# Shaping a nanobody against the ribonuclease VapC

An arginine on a loop of VapC, a ribonuclease from Mycobacteriaceae, offers a binder both a positive charge to pair with and a long stem to lean on. Our starting nanobody does both.

Target sequence: MRCVDVNVLVYAHRADMPEHQAYRGLLEDLANAEEPLGLPDAVCSGFLRVMTNRRVFSVPSPAGEVWQAIDSLLTAPAVMRLRAGERHWSLFRRLVDEAGVTGNDIADAYLAAYAVENNATWLSADRGFSRFRGLRYRHPLD

Starting nanobody: QVQLQESGGGLVQPGGSLRLSCAASGTIKSSFLLGWYRQAPGKERELVASISILGNTDYAESVEGRFTISRDNVKNTLYLQMNSLKPEDTAMYYCRDDIKGSWGQGTQVTVSS

Folding the sequences together gives this model.
Amino acid sequence: MRCVDVNVLVYAHRADMPEHQAYRGLLEDLANAEEPLGLPDAVCSGFLRVMTNRRVFSVPSPAGEVWQAIDSLLTAPAVMRLRAGERHWSLFRRLVDEAGVTGNDIADAYLAAYAVENNATWLSADRGFSRFRGLRYRHPLD
Amino acid sequence: QVQLQESGGGLVQPGGSLRLSCAASGTIKSSFLLGWYRQAPGKERELVASISILGNTDYAESVEGRFTISRDNVKNTLYLQMNSLKPEDTAMYYCRDDIKGSWGQGTQVTVSS
């Protein structure tokens, strides 16, 4: 299983983003592969938050369009929705403590716990995720 | 393990210039929205300037035309160029990732005659 961070979804869905074409192609390949693509609920929430933010985009995406993009992605053959399972909370706590993250960096441990719980490779443009022991992190374009 | 770290503050005369820097380990290049904030003694923190990953900038009215925010994604650094400094600009200056809500530890700017 592979999981994608918010930045992968944003880059793939906005033509004005750097490296958009590469991320669009990657997301299409992931969604149509044999290997499952896990889509955490928290990643979908973050995707909505960034896409609709007028401080990020001068012409933000309407929330309805972002919901349609999520719905379309969830119909793809390899894509499955991920919820926090019974192990997520204890894995989250372990990732926080072992990496020594504090403040808003705790949110990265929360996302990483989805990938660890599901034995997934975590794909993020944020190389800061390499700090988490037990997380199989890869940069999406490496 | 400070994810954001400010530098470049100091003591300067009115009309002078300073350049603040904010270094981040591995996060600023992928950050959708970054900002500079300031807090004077006994006042609340206020947004000074922000810059998106696309280069969209916003400035507080009190600094517009005097301050310039910029980001260097290769050096993974956020900058604030402060020109024509006034005593009212005296504050602790913080960088922030406005999407993640992460703060730096701050750098002091003092403008005195």
């Amino acid at each position: 299983m592979r999981c994608v961070d918010v930045n992968v979804l944003v880059y793939a869905h906005r033509a004005d983003m750097p490296e958009h074409q590469a991320y669009r192609g990657l997301l299409e390949d992931l969604a149509n592969a044999e290997e499952p693509l896990g889509l955490p609920d928290a990643v979908c929430s973050g995707f909505l938050r960034v896409m609709t933010n007028r401080r990020v985009f001068s012409v933000p995406s309407p929330a309805g369009e972002v919901w349609q993009a999520i719905d379309s992605l969830l119909t793809a053959p390899a894509v499955m929705r991920l919820r926090a399972g019974e192990r997520h909370w204890s894995l989250f706590r372990r990732l926080v403590d072992e990496a020594g993250v504090t403040g808003n960096d705790i949110a990265d441990a929360y996302l990483a716990a989805y990938a660890v719980e599901n034995n997934a490779t975590w794909l993020s443009a944020d190389r800061g995720f390499s700090r988490f022991r037990g997380l199989r992190y890869r940069h999406p374009l490496d | 393990q400070v994810q954001l770290q400010e530098s470049g503050g100091g003591l300067v005369q009115p009309g002078g210039s300073l350049r603040l820097s904010c270094a981040a380990s591995g996060t600023i290049k992928s950050s959708f929205l970054l900002g500079w904030y300031r807090q004077a003694p006994g006042k609340e923190r206020e947004l000074v300037a922000s810059i998106s990953i696309l280069g969209n900038t916003d400035y507080a009215e009190s600094v517009e035309g005097r301050f310039t925010i910029s980001r260097d994604n290769v050096k993974n650094t956020l900058y604030l160029q402060m020109n024509s400094l006034k005593p009212e600009d005296t504050a602790m200056y913080y960088c922030r990732d406005d999407i993640k809500g992460s703060w730096g530890q701050g750098t002091q700017v003092t403008v005195s005659s």

Numbering is sequential along each chain, with no antibody scheme applied. Every structure and outcome here comes from a prediction model, and nothing is measured in the lab.

That arginine is the target's R55, which pairs with the binder's D98. Nearby, the binder's F32 lies against a largely hydrophobic patch, while its K100 reaches a pair of aspartates. Each mutant is built on the best design so far, called the reference, and compared with it. All edits are to the binder.

## Mutant 1

With L to D at position 54 and D to E at position 98, predicted affinity falls. In the reference, L54 of CDR2 rests against the target's D16, M17 and F57, and D98 of CDR3 forms the salt bridge with R55. The mutant cannot be placed reliably. An aspartate beside D16 may be repelled, though the longer acid at 98 could also be responsible.

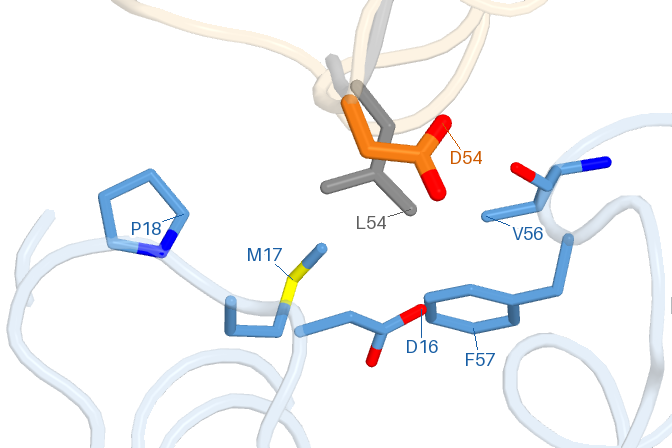
L to D at position 54 near the target's D16, M17 and F57, with the old side chain gray, the new one orange and target residues blue. These views use one predicted model apiece and draw its polar contacts as dashes; the description keeps to bonds found in a majority of the models.

## Mutant 2

L to K at position 33 and I to D at position 99 make predicted binding much weaker. L33 of CDR1 had leaned on the target's R55 and V56, while the backbone of I99 hydrogen-bonded to R49. No dependable pose emerges. Both edits replace a hydrophobic side chain with a charge, and the lysine may sit poorly beside R55.

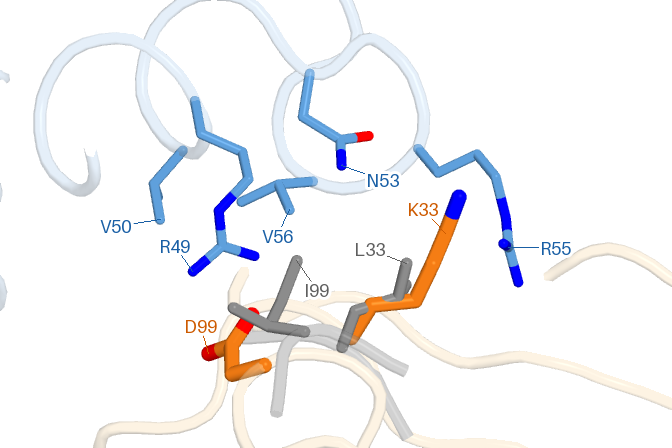
L to K at position 33 and I to D at position 99, overlaid on the reference pose near the target's R49, R55 and V56.

## Mutant 3

The pairing of S to A at position 52 and I to F at position 53 is strongly disfavored by the calculation. S52 had hydrogen-bonded to the backbone of the target's V56, and I53 had touched Y11 and M17. Alanine lacks the hydroxyl and phenylalanine may crowd its neighbors, but the pose is too uncertain to tell which matters.

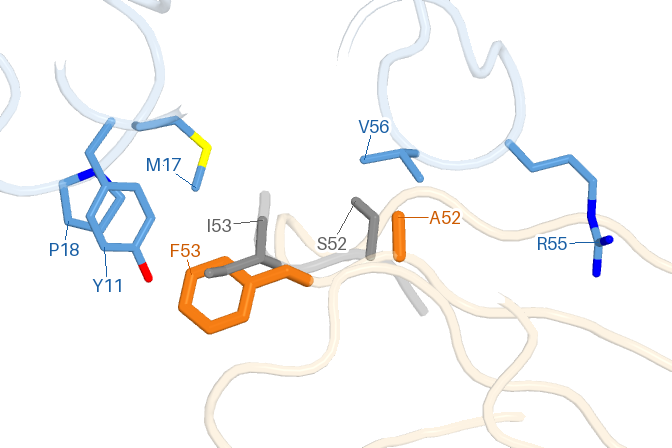
S to A at position 52 and I to F at position 53, near the target's Y11, M17 and V56.

## Mutant 4

G to P at position 26 and S to K at position 30 leave computed binding about level. Both CDR1 residues had only grazed the target, G26 around D126 to G128 and S30 around Y11, A125 and D126. Neither replacement holds a lasting contact, and the binder's I53 slips off Y11. These peripheral contacts appear dispensable, and the reference stays.

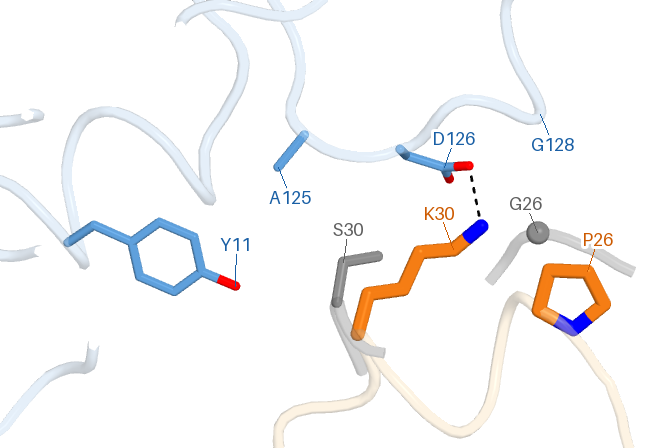
G to P at position 26 and S to K at position 30, near the target's Y11, A125, D126 and G128.

## Mutant 5

Computed binding goes down sharply with F to K at position 32 and I to A at position 53. F32 had nestled among the target's N7, V10, Y11, M17, V50 and V56, with I53 also covering Y11 and M17. The model finds no convincing arrangement. Putting a charge in this greasy patch while trimming its neighbor probably undermines the packing.

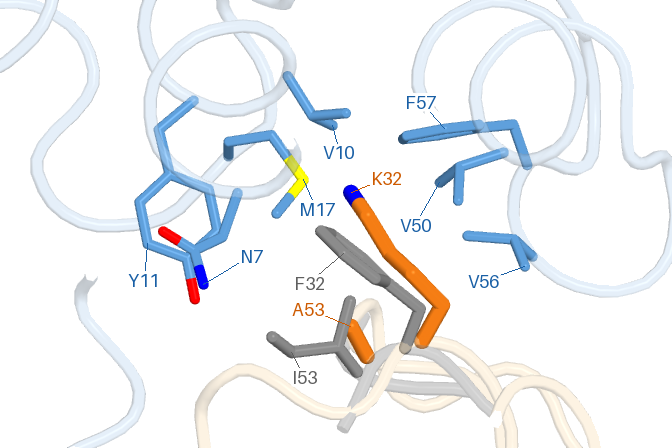
F to K at position 32 and I to A at position 53, overlaid on the reference pose near the target's V10, Y11, M17 and V50.

## Mutant 6

S to L at position 30 and S to G at position 52 roughly tie with the reference by the score. L30 finds no stable partner, and G52 merely brushes the target's R55 and V56, without serine's hydrogen bond. The binder's I28 and N56 pick up the target's G128 and S58 respectively, while I53 leaves Y11 and L54 leaves M17. The gains may offset the losses, so the hydroxyl at 52 seems optional. Neither edit is kept.

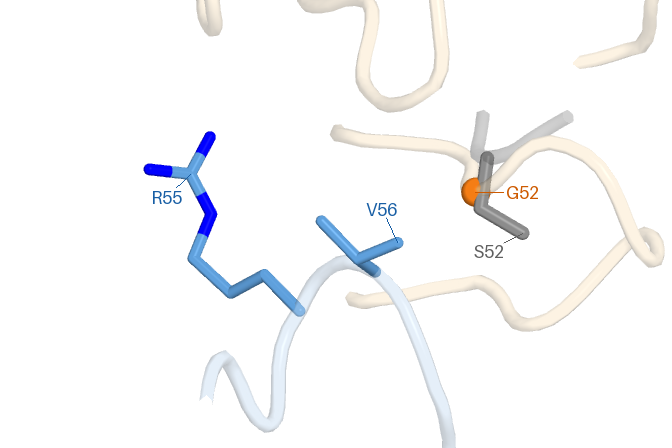
S to G at position 52, beside the target's R55 and V56.

## Mutant 7

After L to E at position 33 and I to M at position 53, predicted affinity falls steeply. Glutamate might seem a natural partner for the target's R55, but it replaces a leucine that also covered the hydrophobic V56. Methionine is more flexible than the isoleucine that fitted against Y11 and M17. With no trustworthy pose, either explanation remains possible.

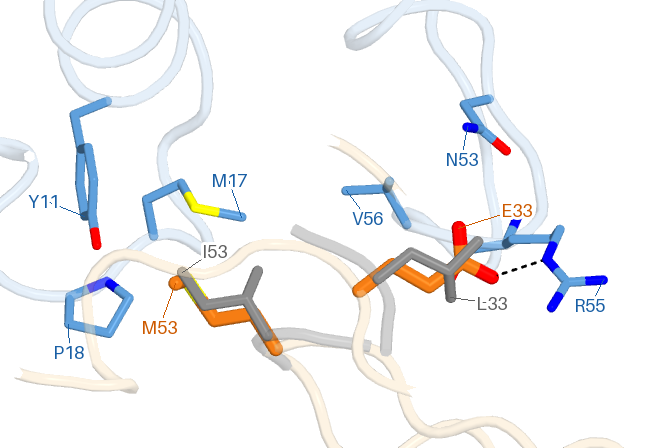
L to E at position 33 and I to M at position 53, near the target's Y11, M17, R55 and V56.

## Mutant 8

F to Y at position 32 with K to R at position 100 is far inferior by the score. Both edits look conservative, yet the binding mode becomes uncertain. Tyrosine's hydroxyl may not fit where F32 met the target's V10, M17 and V50. Arginine keeps the charge that paired K100 with D108 and D126, but has a bulkier tip.

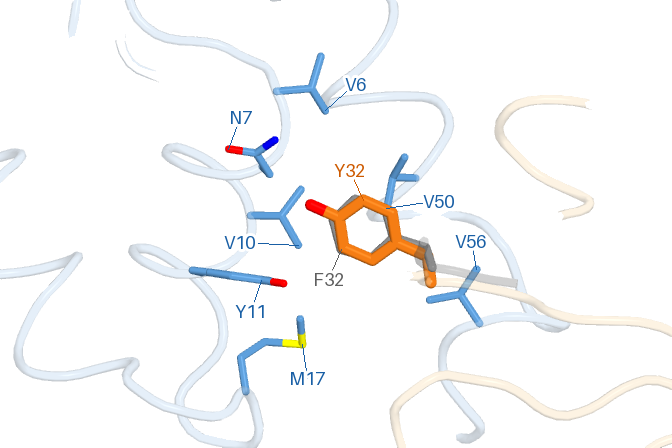
F to Y at position 32, among the target's N7, V10, Y11, M17 and V50.

## Mutant 9

Predicted binding is far weaker with G to T at position 26 and S to E at position 52, and the model settles on no firm pose. G26 had only skimmed the target and can give way to proline, which makes 52 the likelier suspect. Glutamate may be too large for serine's spot against the backbone of the target's V56.

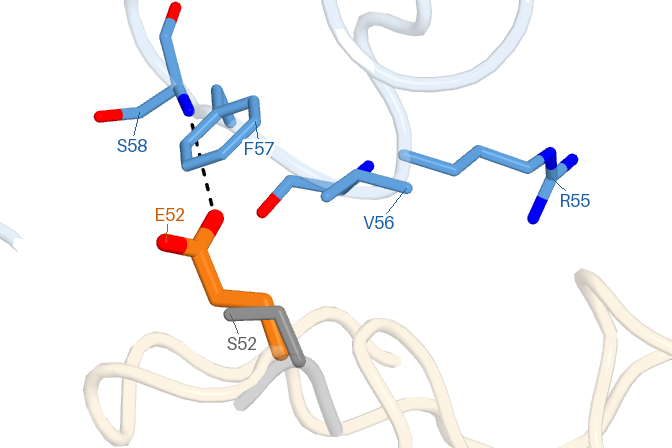
S to E at position 52, beside the target's loop from R55 to S58.

## Mutant 10

G to W at position 26 and K to L at position 100 are together disfavored by the calculation. Leucine offers nothing polar to the target's D108 and D126, lysine's former partners, while tryptophan adds bulk where glycine barely reached D126 to G128. The placement is unreliable, so the cause stays open.

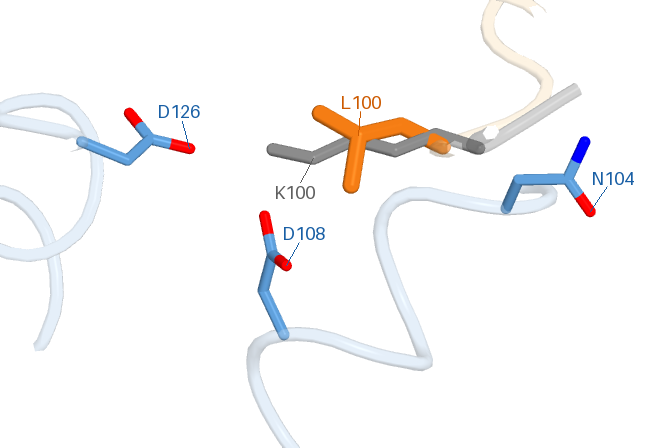
K to L at position 100, near the target's N104, D108 and D126.

## Mutant 11

With K to E at position 29 and L to V at position 54, predicted affinity rises substantially. K29 had no consistent partner, and E29 lightly touches the target's Y11 and H139. V54 keeps leucine's contacts with D16, M17 and F57. The binder's N56 shifts its hydrogen bonding from the backbone of V56 to that of R54 and R55 and settles against S58, while F32 loses Y11.

The smaller valine may let CDR2 seat better, and glutamate may suit a surface near the target's R127, though their shares cannot be separated. This mutant becomes the reference.

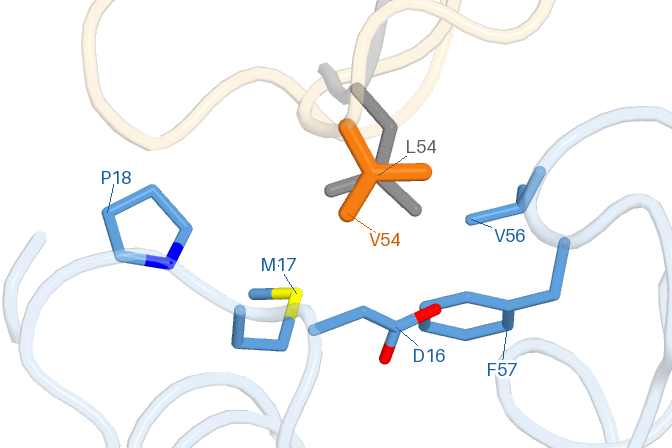
L to V at position 54, against the target's D16, M17 and F57.

## Mutant 12

D to E at position 58 and I to L at position 99 make computed binding go up. D58 of CDR2 had hardly reached the target's R55, whereas the longer E58 forms salt bridges with R54 and R55, a plausible source of the gain. L99 gives up the backbone hydrogen bond to R49 and only skims R49, V50, N53 and V56.

Elsewhere, the binder's E29 meets A125 and hydrogen-bonds to H139, I53 gains P18, and L33 loses V56. Both edits carry forward.

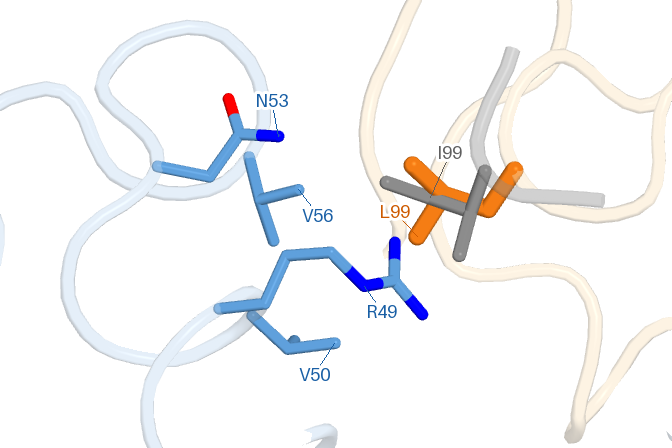
I to L at position 99, near the target's R49, V50, N53 and V56.

## Mutant 13

T to G at position 27 plus N to W at position 56 is inferior by the score. G27 drops threonine's faint contacts with the target's A125 and R127. W56 still lies against S58 but loses the hydrogen bonds to the backbone of R54 and R55. That suggests a small polar group serves this loop better than a large ring.

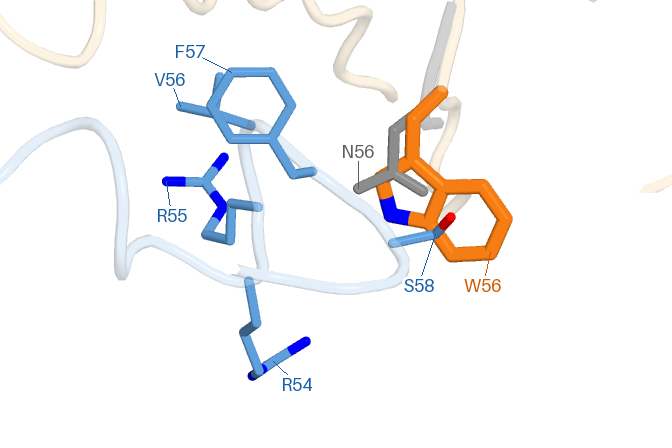
N to W at position 56, beside the target's loop from R54 to S58.

## Mutant 14

L to F at position 33 and I to F at position 53 leave predicted binding much weaker. In the reference, L33 rests on the target's R55, and I53 on M17 and P18. The mutant has no well-defined pose. Both sites stay hydrophobic, so shape may matter here as much as greasiness.

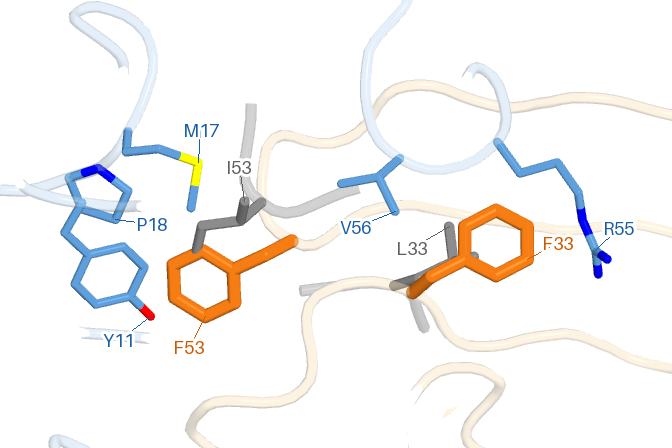
L to F at position 33 and I to F at position 53, near the target's M17, P18, R55 and V56.

## Mutant 15

I to L at position 28 with K to H at position 100 is favored by the calculation. Neither residue at 28 holds a steady target contact. H100 only grazes N104 and D126, giving up lysine's salt bridges with D108 and D126 and its backbone hydrogen bond to N104.

Meanwhile, the binder's Q1 hydrogen-bonds to the backbone of N104, E29 forms a salt bridge with R127, and L33 regains V56. The edited residues' own contacts do not explain the gain, which may come from this wider adjustment. Both edits are kept.

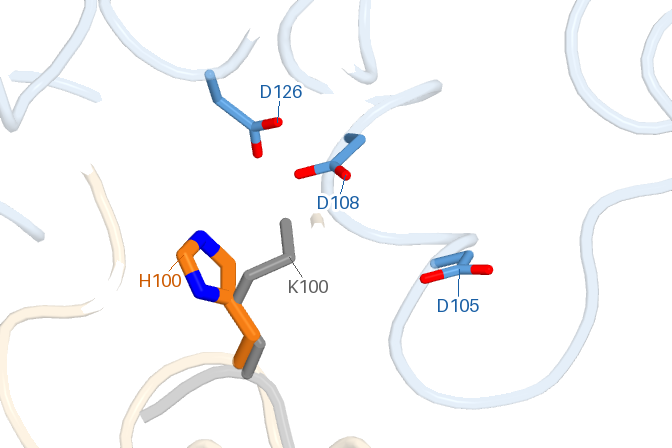
K to H at position 100, near the target's D105, D108 and D126.

## What the predictions favor

Mutant 15 is the best design overall, carrying L28, E29, V54, E58, L99 and H100. Its interface is modelled confidently, and its predicted binding is far stronger than the starting nanobody's.

Final nanobody: QVQLQESGGGLVQPGGSLRLSCAASGTLESSFLLGWYRQAPGKERELVASISIVGNTEYAESVEGRFTISRDNVKNTLYLQMNSLKPEDTAMYYCRDDLHGSWGQGTQVTVSS

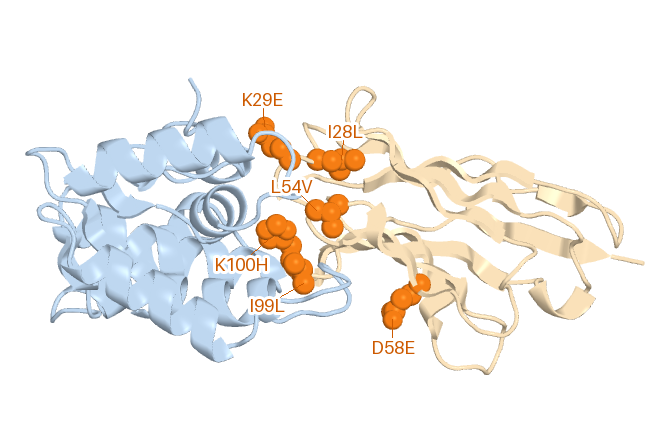
The final complex, with the target pale blue, the binder pale orange and side chains that differ from the start as orange spheres.

Because edits come in pairs, advice on any single position is an inference. The predictions favor a hydrophobic center, with the binder's F32 against the target's V10, Y11, M17 and V50, flanked by branched aliphatic side chains at 33, 53, 54 and 99. Along the target's loop from R54 to S58, they favor a small polar residue such as N56 that can bond to the backbone, and usually serine at 52, where glycine is also tolerated.

Acids suit the target's arginines, with the binder's E58 reaching R54 and R55, D98 pairing with R55, and E29 meeting R127. Position 100 need not form salt bridges, and histidine serves there in the best design. Avoid charges at 32, 33, 54 and 99, bulk at 52 and 56, and casual swaps of F32, L33 or I53, since every mutant that alters one of those three has far weaker predicted binding.